# Designing a minibinder for a charged and greasy face of FeoC

How do you cover a hydrophobic patch that has acids at one end and bases at the other? A binder has to bring nonpolar side chains onto leucine and methionine, yet any charged group it shields from water along the way needs a new partner. That is the problem posed by our site on FeoC, a transcriptional regulator of ferrous iron uptake from Oscillatoriales.

Here is the target, which may be one domain of the protein: MILRELQGYLAEHRSVSLADLVNHFHCDRDLLRLMLKKLIRKGRVQQLPCGQRCGDCHHCDPDQFEWYQFIP

And here is the starting minibinder, 75 residues long: NPEFFKIDFAKYAKNKREARRLIRFLIRLYKRAKREGDRKAERFLLKQILKLLDKFFGDDDDEIVEEFISEILNQ

Predicted starting complex, target first:
Amino acid sequence: MILRELQGYLAEHRSVSLADLVNHFHCDRDLLRLMLKKLIRKGRVQQLPCGQRCGDCHHCDPDQFEWYQFIP
Amino acid sequence: NPEFFKIDFAKYAKNKREARRLIRFLIRLYKRAKREGDRKAERFLLKQILKLLDKFFGDDDDEIVEEFISEILNQ
């Protein structure tokens, strides 16, 4: 099912952006955020701190700054 | 009706059973809005459905959540 597929994708790729997940699953970003939130509550995924440098955050797509990492 | 877009549907369910009924109703409306190309209604309804799923099924009930996600994605 989709939750298992999402977890498996993260396990394979270690860390991914929300934008990457939208492109891979062809799924609404808010729907993906809900699924990721469930996986975070289960301790299988964590949201990484924003470490990506952006010179002008007013013009950056937030999806490129939401990064998620699988917890083995 | 502009008042429709001000409704917080999560307030109208008191428990998981009522939430499931309401989510099913909202999914029917969502699919109609999607078919009709009403993007504003489509987006609003999706946000309401997701709010209910998080509120009532956010901590567990993965199987129920996956069933609703499948319906939303038009399985």
């Amino acid at each position: 099912m989709i939750l298992r597929e999402l977890q498996g994708y993260l396990a394979e790729h270690r860390s991914v952006s929300l934008a990457d997940l939208v492109n891979h699953f062809h799924c609404d970003r808010d729907l993906l955020r809900l699924m990721l939130k469930k996986l975070i509550r289960k301790g299988r995924v964590q949201q990484l701190p924003c470490g990506q440098r952006c010179g002008d955050c007013h013009h950056c797509d937030p999806d490129q700054f939401e990064w998620y990492q699988f917890i083995p | 009706n502009p008042e429709f877009f001000k409704i917080d549907f999560a307030k109208y369910a008191k428990n998981k059973r009522e939430a499931r009924r309401l989510i099913r109703f909202l999914i029917r409306l969502y699919k109609r809005a999607k078919r009709e190309g009403d993007r504003k209604a489509e987006r609003f309804l999706l946000k309401q459905i997701l709010k209910l799923l998080d509120k009532f099924f956010g901590d567990d009930d993965d199987e129920i959540v996956e069933e609703f996600i499948s319906e939303i994605l038009n399985q």

All structures and binding outcomes here are computer predictions, not measurements.

On the target, L31, L34 and M35 form the greasy middle, with M1, I2 and L3 alongside. D28 and D30 make the acidic end, and K37, K38, R41 and K42 the basic end. The binder's helix 3 runs from the acids to the bases, a loop at positions 58 to 60 makes the turn, and helix 4 comes back past the target's N-terminus. Each trial makes a pair of binder mutations in the running best, initially the starting design.

## Helix 3 and its neighbours

Trial 1 makes L46Q and L53V, and predicted affinity decreases sharply. In the running best, L46 rests against the target's D28 and L53 against its L34, but the variant cannot be placed reliably. Glutamine is more polar than leucine, while valine is shorter and less suited to a helix, so either could loosen this stretch.

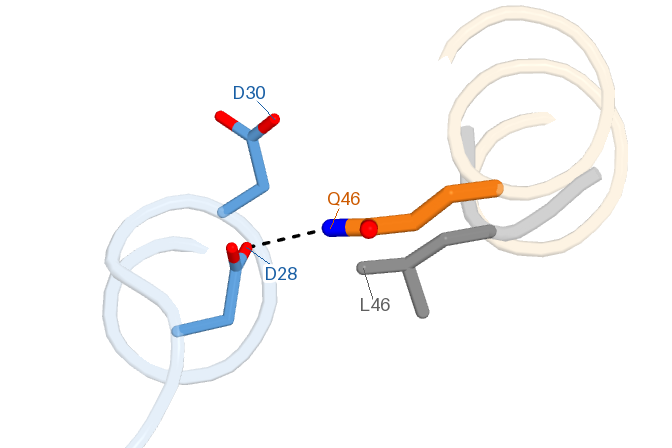
L46Q beside target D28 and D30, with the old side chain gray, the new one orange and the target's residues blue. Each close-up shows one of several predicted models, with close polar atoms joined by dashes; a bond that most other predictions lack is treated as absent in the text.

Trial 2, G58W with D62I, scores below the running best. The backbone of G58 hydrogen-bonds to target K38 and R41, whereas tryptophan only grazes them. Isoleucine at 62 still lies against target L3 and K38, but cannot make aspartate's salt bridges to K38 and K42. The binder's D60 also loses its hydrogen bond to K38, and new packing between its D59 and target R41 apparently does not compensate.

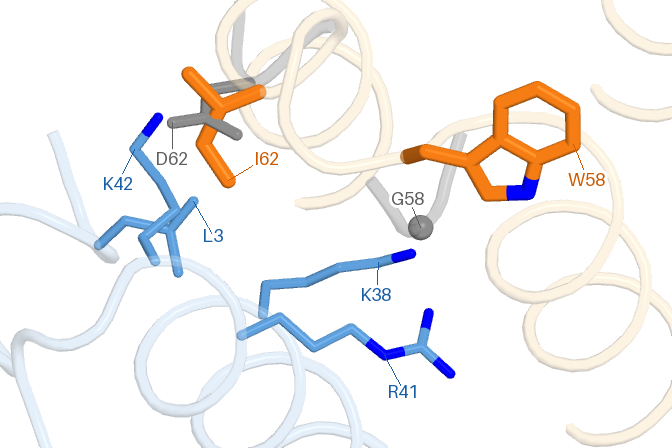
D62I and G58W, with target L3, K38, R41 and K42.

With R43A and L50M in trial 3, the modelled interface deteriorates badly. R43 had formed salt bridges with target D28 and D30, and L50 had nestled against D30 and L31. No dependable pose emerges for the variant. Removing a positive charge opposite the acids is a plausible cause, though the more flexible methionine may contribute.

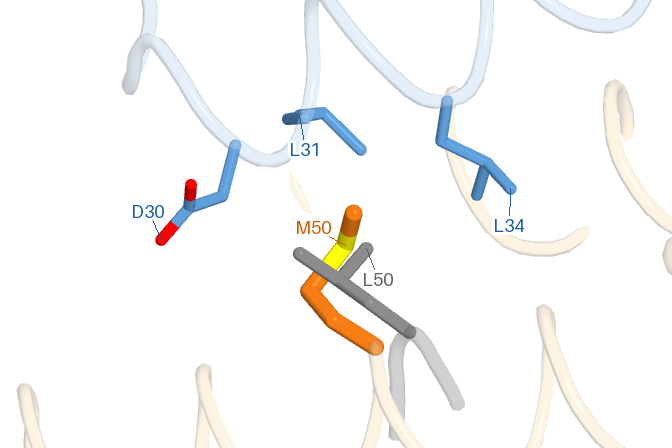
L50M beside target D30, L31 and L34.

Trial 4 introduces L50E and L73R, and predicted affinity stays about level. The binder shifts: E50 leaves target D30 and L31 to lie against L34 and pair with K37, while R73 keeps the contact with target L31 and adds a hydrogen bond to the backbone of F25. In exchange, the binder's R43 and L46 lose hold of target D28, and its E42 comes close to that like charge. Gains and losses seem to cancel, and neither mutation is kept.

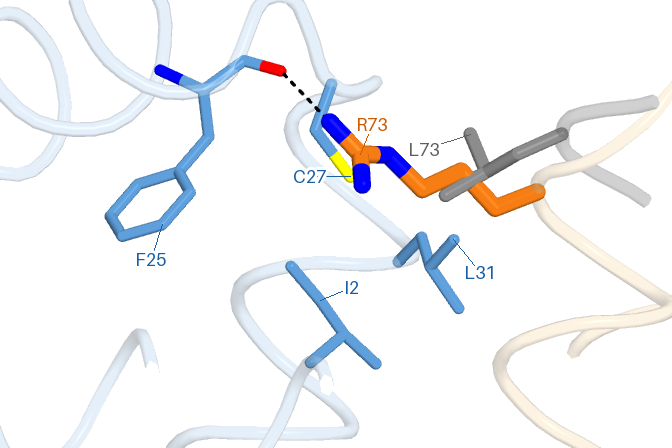
L73R among target I2, F25, C27 and L31.

## The turn and the charged ends

Trial 5 tries F57W and G58W, and scores far below the running best. Both original residues bond through their backbone, F57 to target K38 and G58 to K38 and R41. The variant's placement is uncertain, but adjacent tryptophans may be too bulky for this turn, especially where glycine allowed unusual backbone angles.

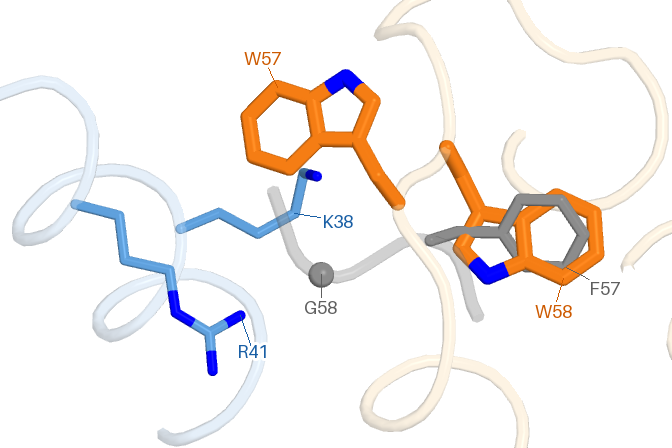
G58W and F57W near target K38 and R41, with the variant laid onto the earlier design's pose.

In trial 6, R43T and D62N bring a large decrease in predicted affinity. R43 had paired with the target's D28 and D30, and D62 with its K38 and K42; now there is no trustworthy pose to inspect. Threonine and asparagine are polar but neutral, so the likely cost is charge pairing at both ends of the site.

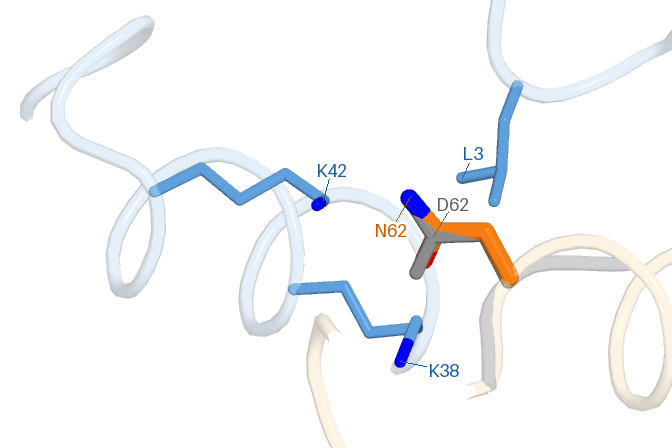
D62N near target L3, K38 and K42, with the variant superimposed on the earlier design's pose.

Trial 7 combines L46I with D62Y, and the modelled interface deteriorates severely. The binder finds no clear seat, so we cannot follow L46's contact with target D28 or D62's with L3, K38 and K42. Tyrosine puts a large neutral ring where an acid faced lysines, and isoleucine branches close to the helix backbone. Either might be responsible.

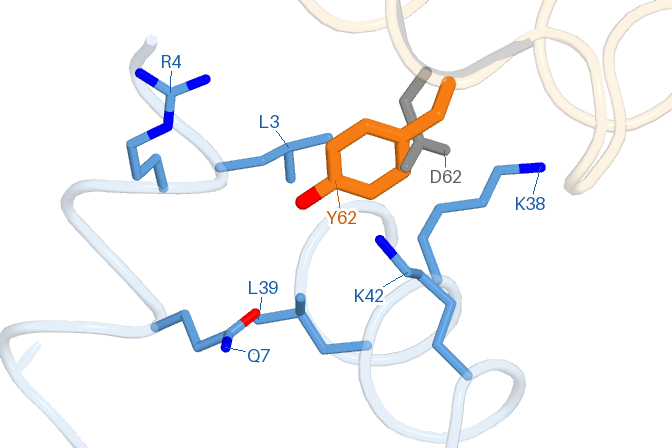
D62Y with target L3, R4, Q7, K38, L39 and K42.

For trial 8 we have D60Q and S70T, and predicted affinity decreases. Position 60 keeps its backbone hydrogen bond to target K38, and position 70 has no lasting contact before or after. The binder's E66 merely trades packing on target L3 for I2. The contacts do not explain this result.

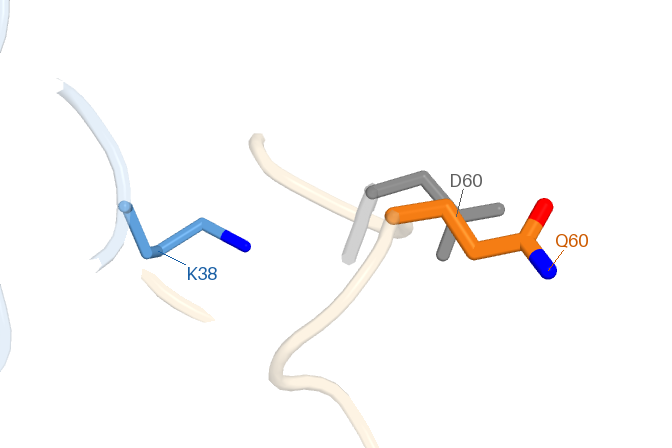
D60Q beside target K38.

Trial 9, R43H with F57W, scores far below the running best. Histidine, shorter than arginine and mostly neutral, gives up the salt bridges to target D28 and D30 and finds no steady partner. W57 retains the backbone bond to target K38, but the binder's G58 loses its own, and D54 loses its packing on target L34 and its salt bridge to R41. The damage may come from both ends of helix 3.

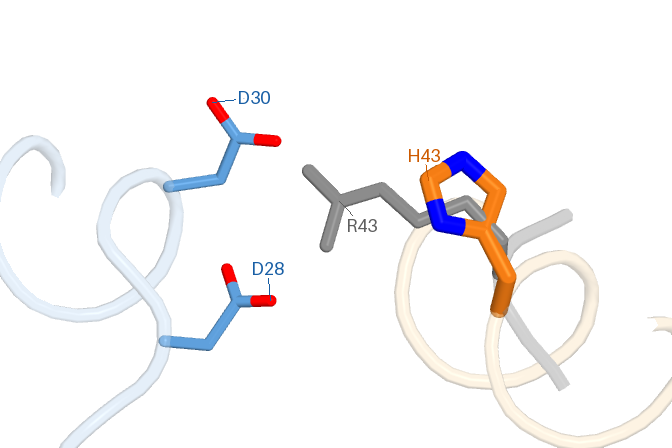
R43H with target D28 and D30.

## The target's N-terminus and the rim of the site

Trial 10 makes V65A and E66I, and predicted affinity decreases steeply. V65 had leaned on target K38, while E66 lay against M1 and L3 and hydrogen-bonded to the backbone of L3. The new pose is unresolved, but alanine offers less packing surface and isoleucine's side chain cannot accept a hydrogen bond, so helix 4 probably loses support.

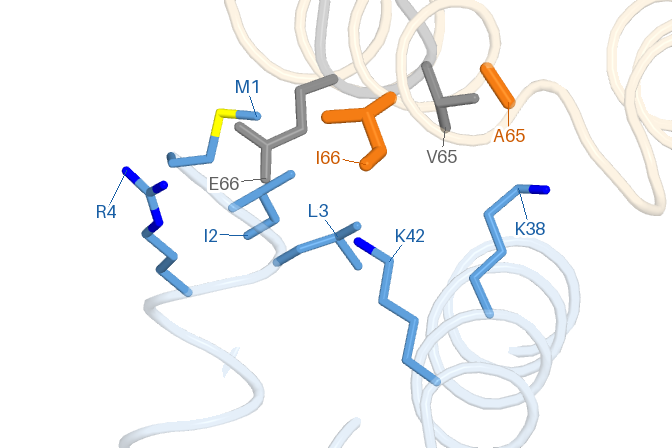
E66I and V65A, with target M1, I2, L3, R4, K38 and K42.

With K47H and E66M in trial 11, the modelled interface deteriorates greatly. At 47, the salt bridge to target D30 becomes a hydrogen bond. Methionine at 66 still touches target L3, but loses M1 and the bond to the target's backbone. Despite some new packing elsewhere, the binder's R43 loses its salt bridges and its L53 comes off target L34, suggesting a disturbance that spreads across the site.

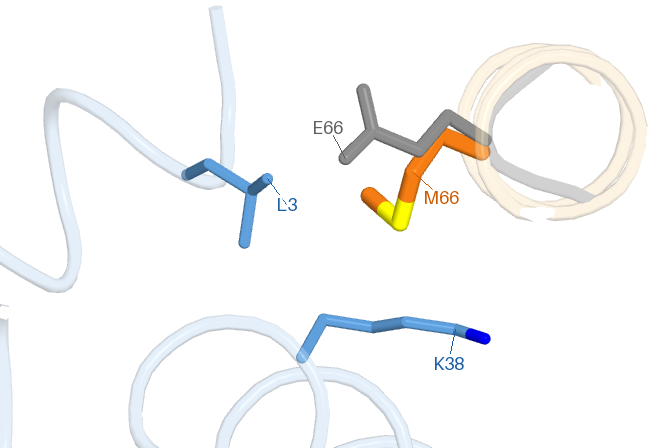
E66M near target L3 and K38, with the old binder laid onto the new pose.

Trial 12 brings K47L and D60G, and predicted affinity increases. Leucine packs against target D30 in place of lysine's salt bridge, so that charge pair appears dispensable. Glycine keeps the hydrogen bond to target K38, which needs only a backbone. Perhaps leucine steadies the helix, or glycine relaxes an acid-rich turn; we cannot separate the two. Both mutations are carried forward into the running best.

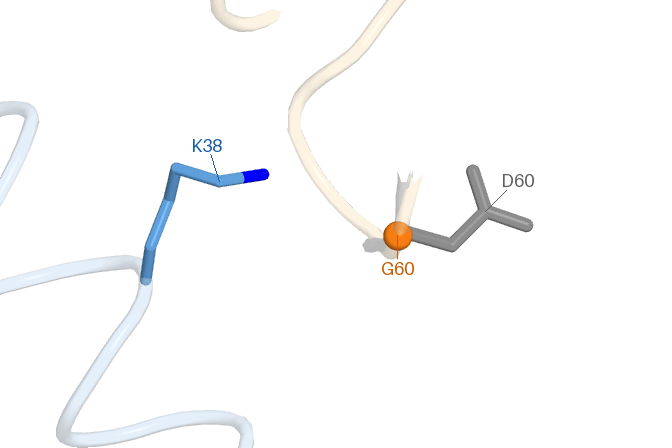
D60G beside target K38.

Trial 13 adds D59H and D62L, and scores far below this new running best. D59 had only brushed target K38 and R41, whereas D62 lay against L3 and formed salt bridges with K38 and K42. The variant has no reliable placement. Every replacement of D62 so far has accompanied a decline, which points to its charge, although a second mutation was always present.

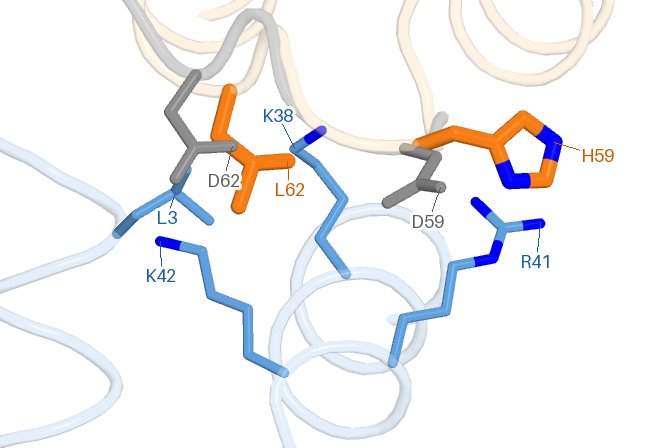
D62L and D59H near target L3, K38, R41 and K42, with the variant overlaid on the earlier design's pose.

In trial 14, with R43K and E66D, the modelled interface improves. Lysine preserves the salt bridges to target D28 and D30. In the running best, E66 packs against target M1 and L3 and bonds to their backbone; the shorter aspartate packs against M1 and I2 and bonds to the backbone of I2 and L3. A carboxylate suits this spot, since the first turn of a helix exposes backbone NH groups.

Meanwhile, the binder's L50 gains contact with target L34, and its L73 with C27. Keeping the charges on shorter side chains may let the binder settle more snugly. Both mutations join the running best.

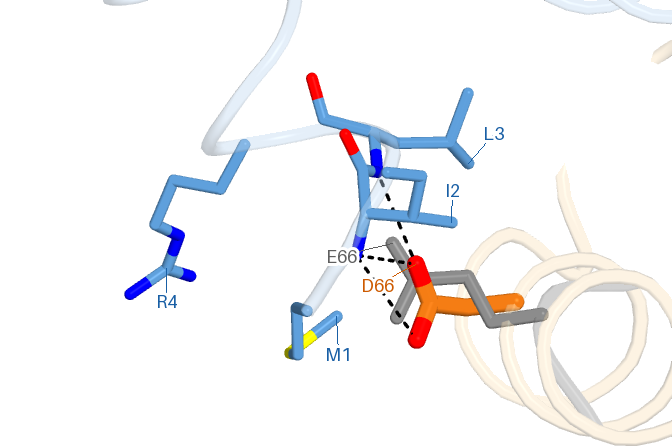
E66D with target M1, I2, L3 and R4.

## The hydrophobic middle

Trial 15 makes L50Y and L53R, and predicted affinity decreases sharply. L50 had fitted against target D30, L31 and L34, with L53 also covering L34. Without a credible new pose, we can only infer that tyrosine is too bulky here, or that arginine is unwelcome on a greasy surface close to the target's lysines.

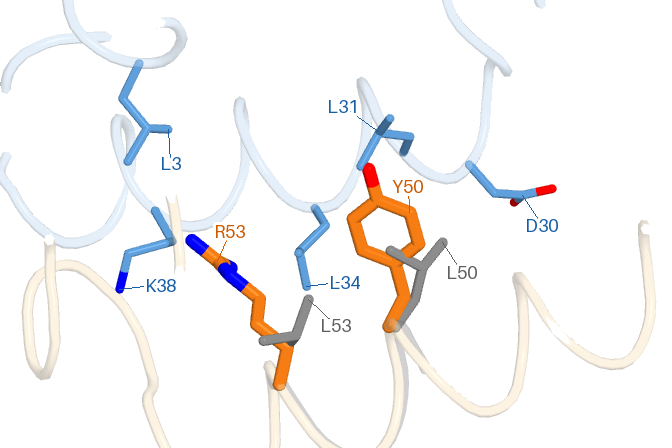
L50Y and L53R near target L3, D30, L31, L34 and K38, with the variant laid onto the earlier design's pose.

Trial 16, D66E with I69V, scores about the same as the running best. The restored glutamate packs against target M1, I2 and L3 and bonds to their backbone. Valine reaches target I2, L31 and M35, just as isoleucine did. The binder's V65 gains target M35, while its L73 loses L31. Either acid seems workable at 66, so we should hesitate to credit trial 14 to aspartate alone. The running best is unchanged.

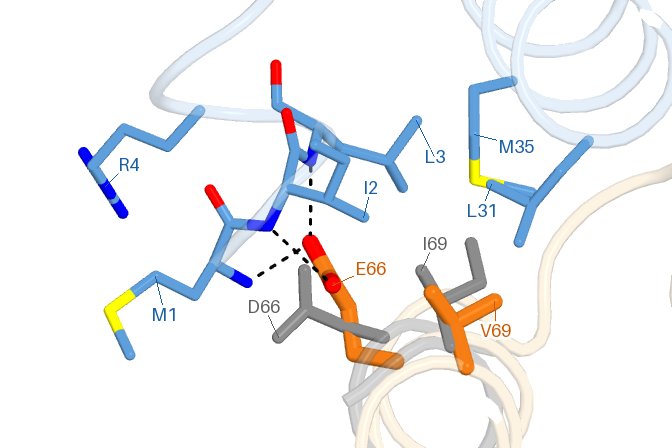
D66E and I69V, with target M1, I2, L3, R4, L31 and M35.

Trial 17 pairs L50E with V65Q, and the modelled interface deteriorates drastically. Polar side chains replace the leucine on target D30, L31 and L34 and the valine on K38, and no convincing pose remains. L50E was tolerated in trial 4, which casts suspicion on V65Q. But that earlier variant had R73, a different background and a shifted pose, so glutamate may be costly here too.

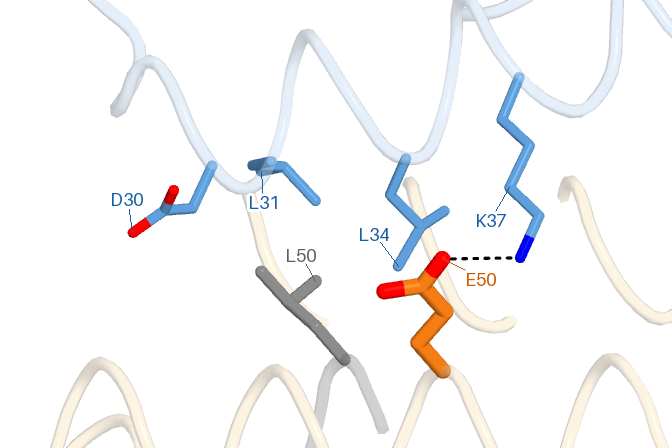
L50E among target D30, L31, L34 and K37.

## The whole interface

The overall best is the design from trial 14. It carries R43K, K47L, D60G and E66D, scores far above the starting design, and has a confidently modelled interface.

Its sequence is: NPEFFKIDFAKYAKNKREARRLIRFLIRLYKRAKREGDRKAEKFLLLQILKLLDKFFGDGDDEIVDEFISEILNQ

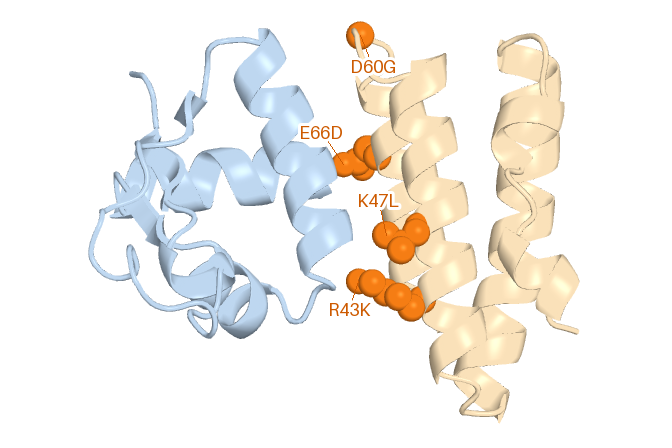
The final complex, with the target pale blue, the binder pale orange and side chains that differ from the start as orange spheres.

So what does this target want? Because the mutations came in pairs, lessons about single positions are inferences. The predictions favor matching charges at the ends: lysine or arginine at binder position 43 for target D28 and D30, and aspartate at 62 for target K38 and K42. The binder's D54, never varied, pairs with target K37 and R41. At 66 they favor an acid of either length, bonded to the target's N-terminal backbone.

Between those anchors, they favor medium-sized aliphatic side chains: leucine at binder positions 46, 47, 50, 53 and 73, valine at 65, and isoleucine or valine at 69. The turn holds target K38 and R41 through its backbone, and fares best with glycine at 58 and 60. The changes to avoid, on these predictions, are neutralizing 43, 62 or 66 and crowding the turn with tryptophan. Bulky or polar residues in the hydrophobic middle are also risky, even though one shifted pose accommodates charges at 50 and 73.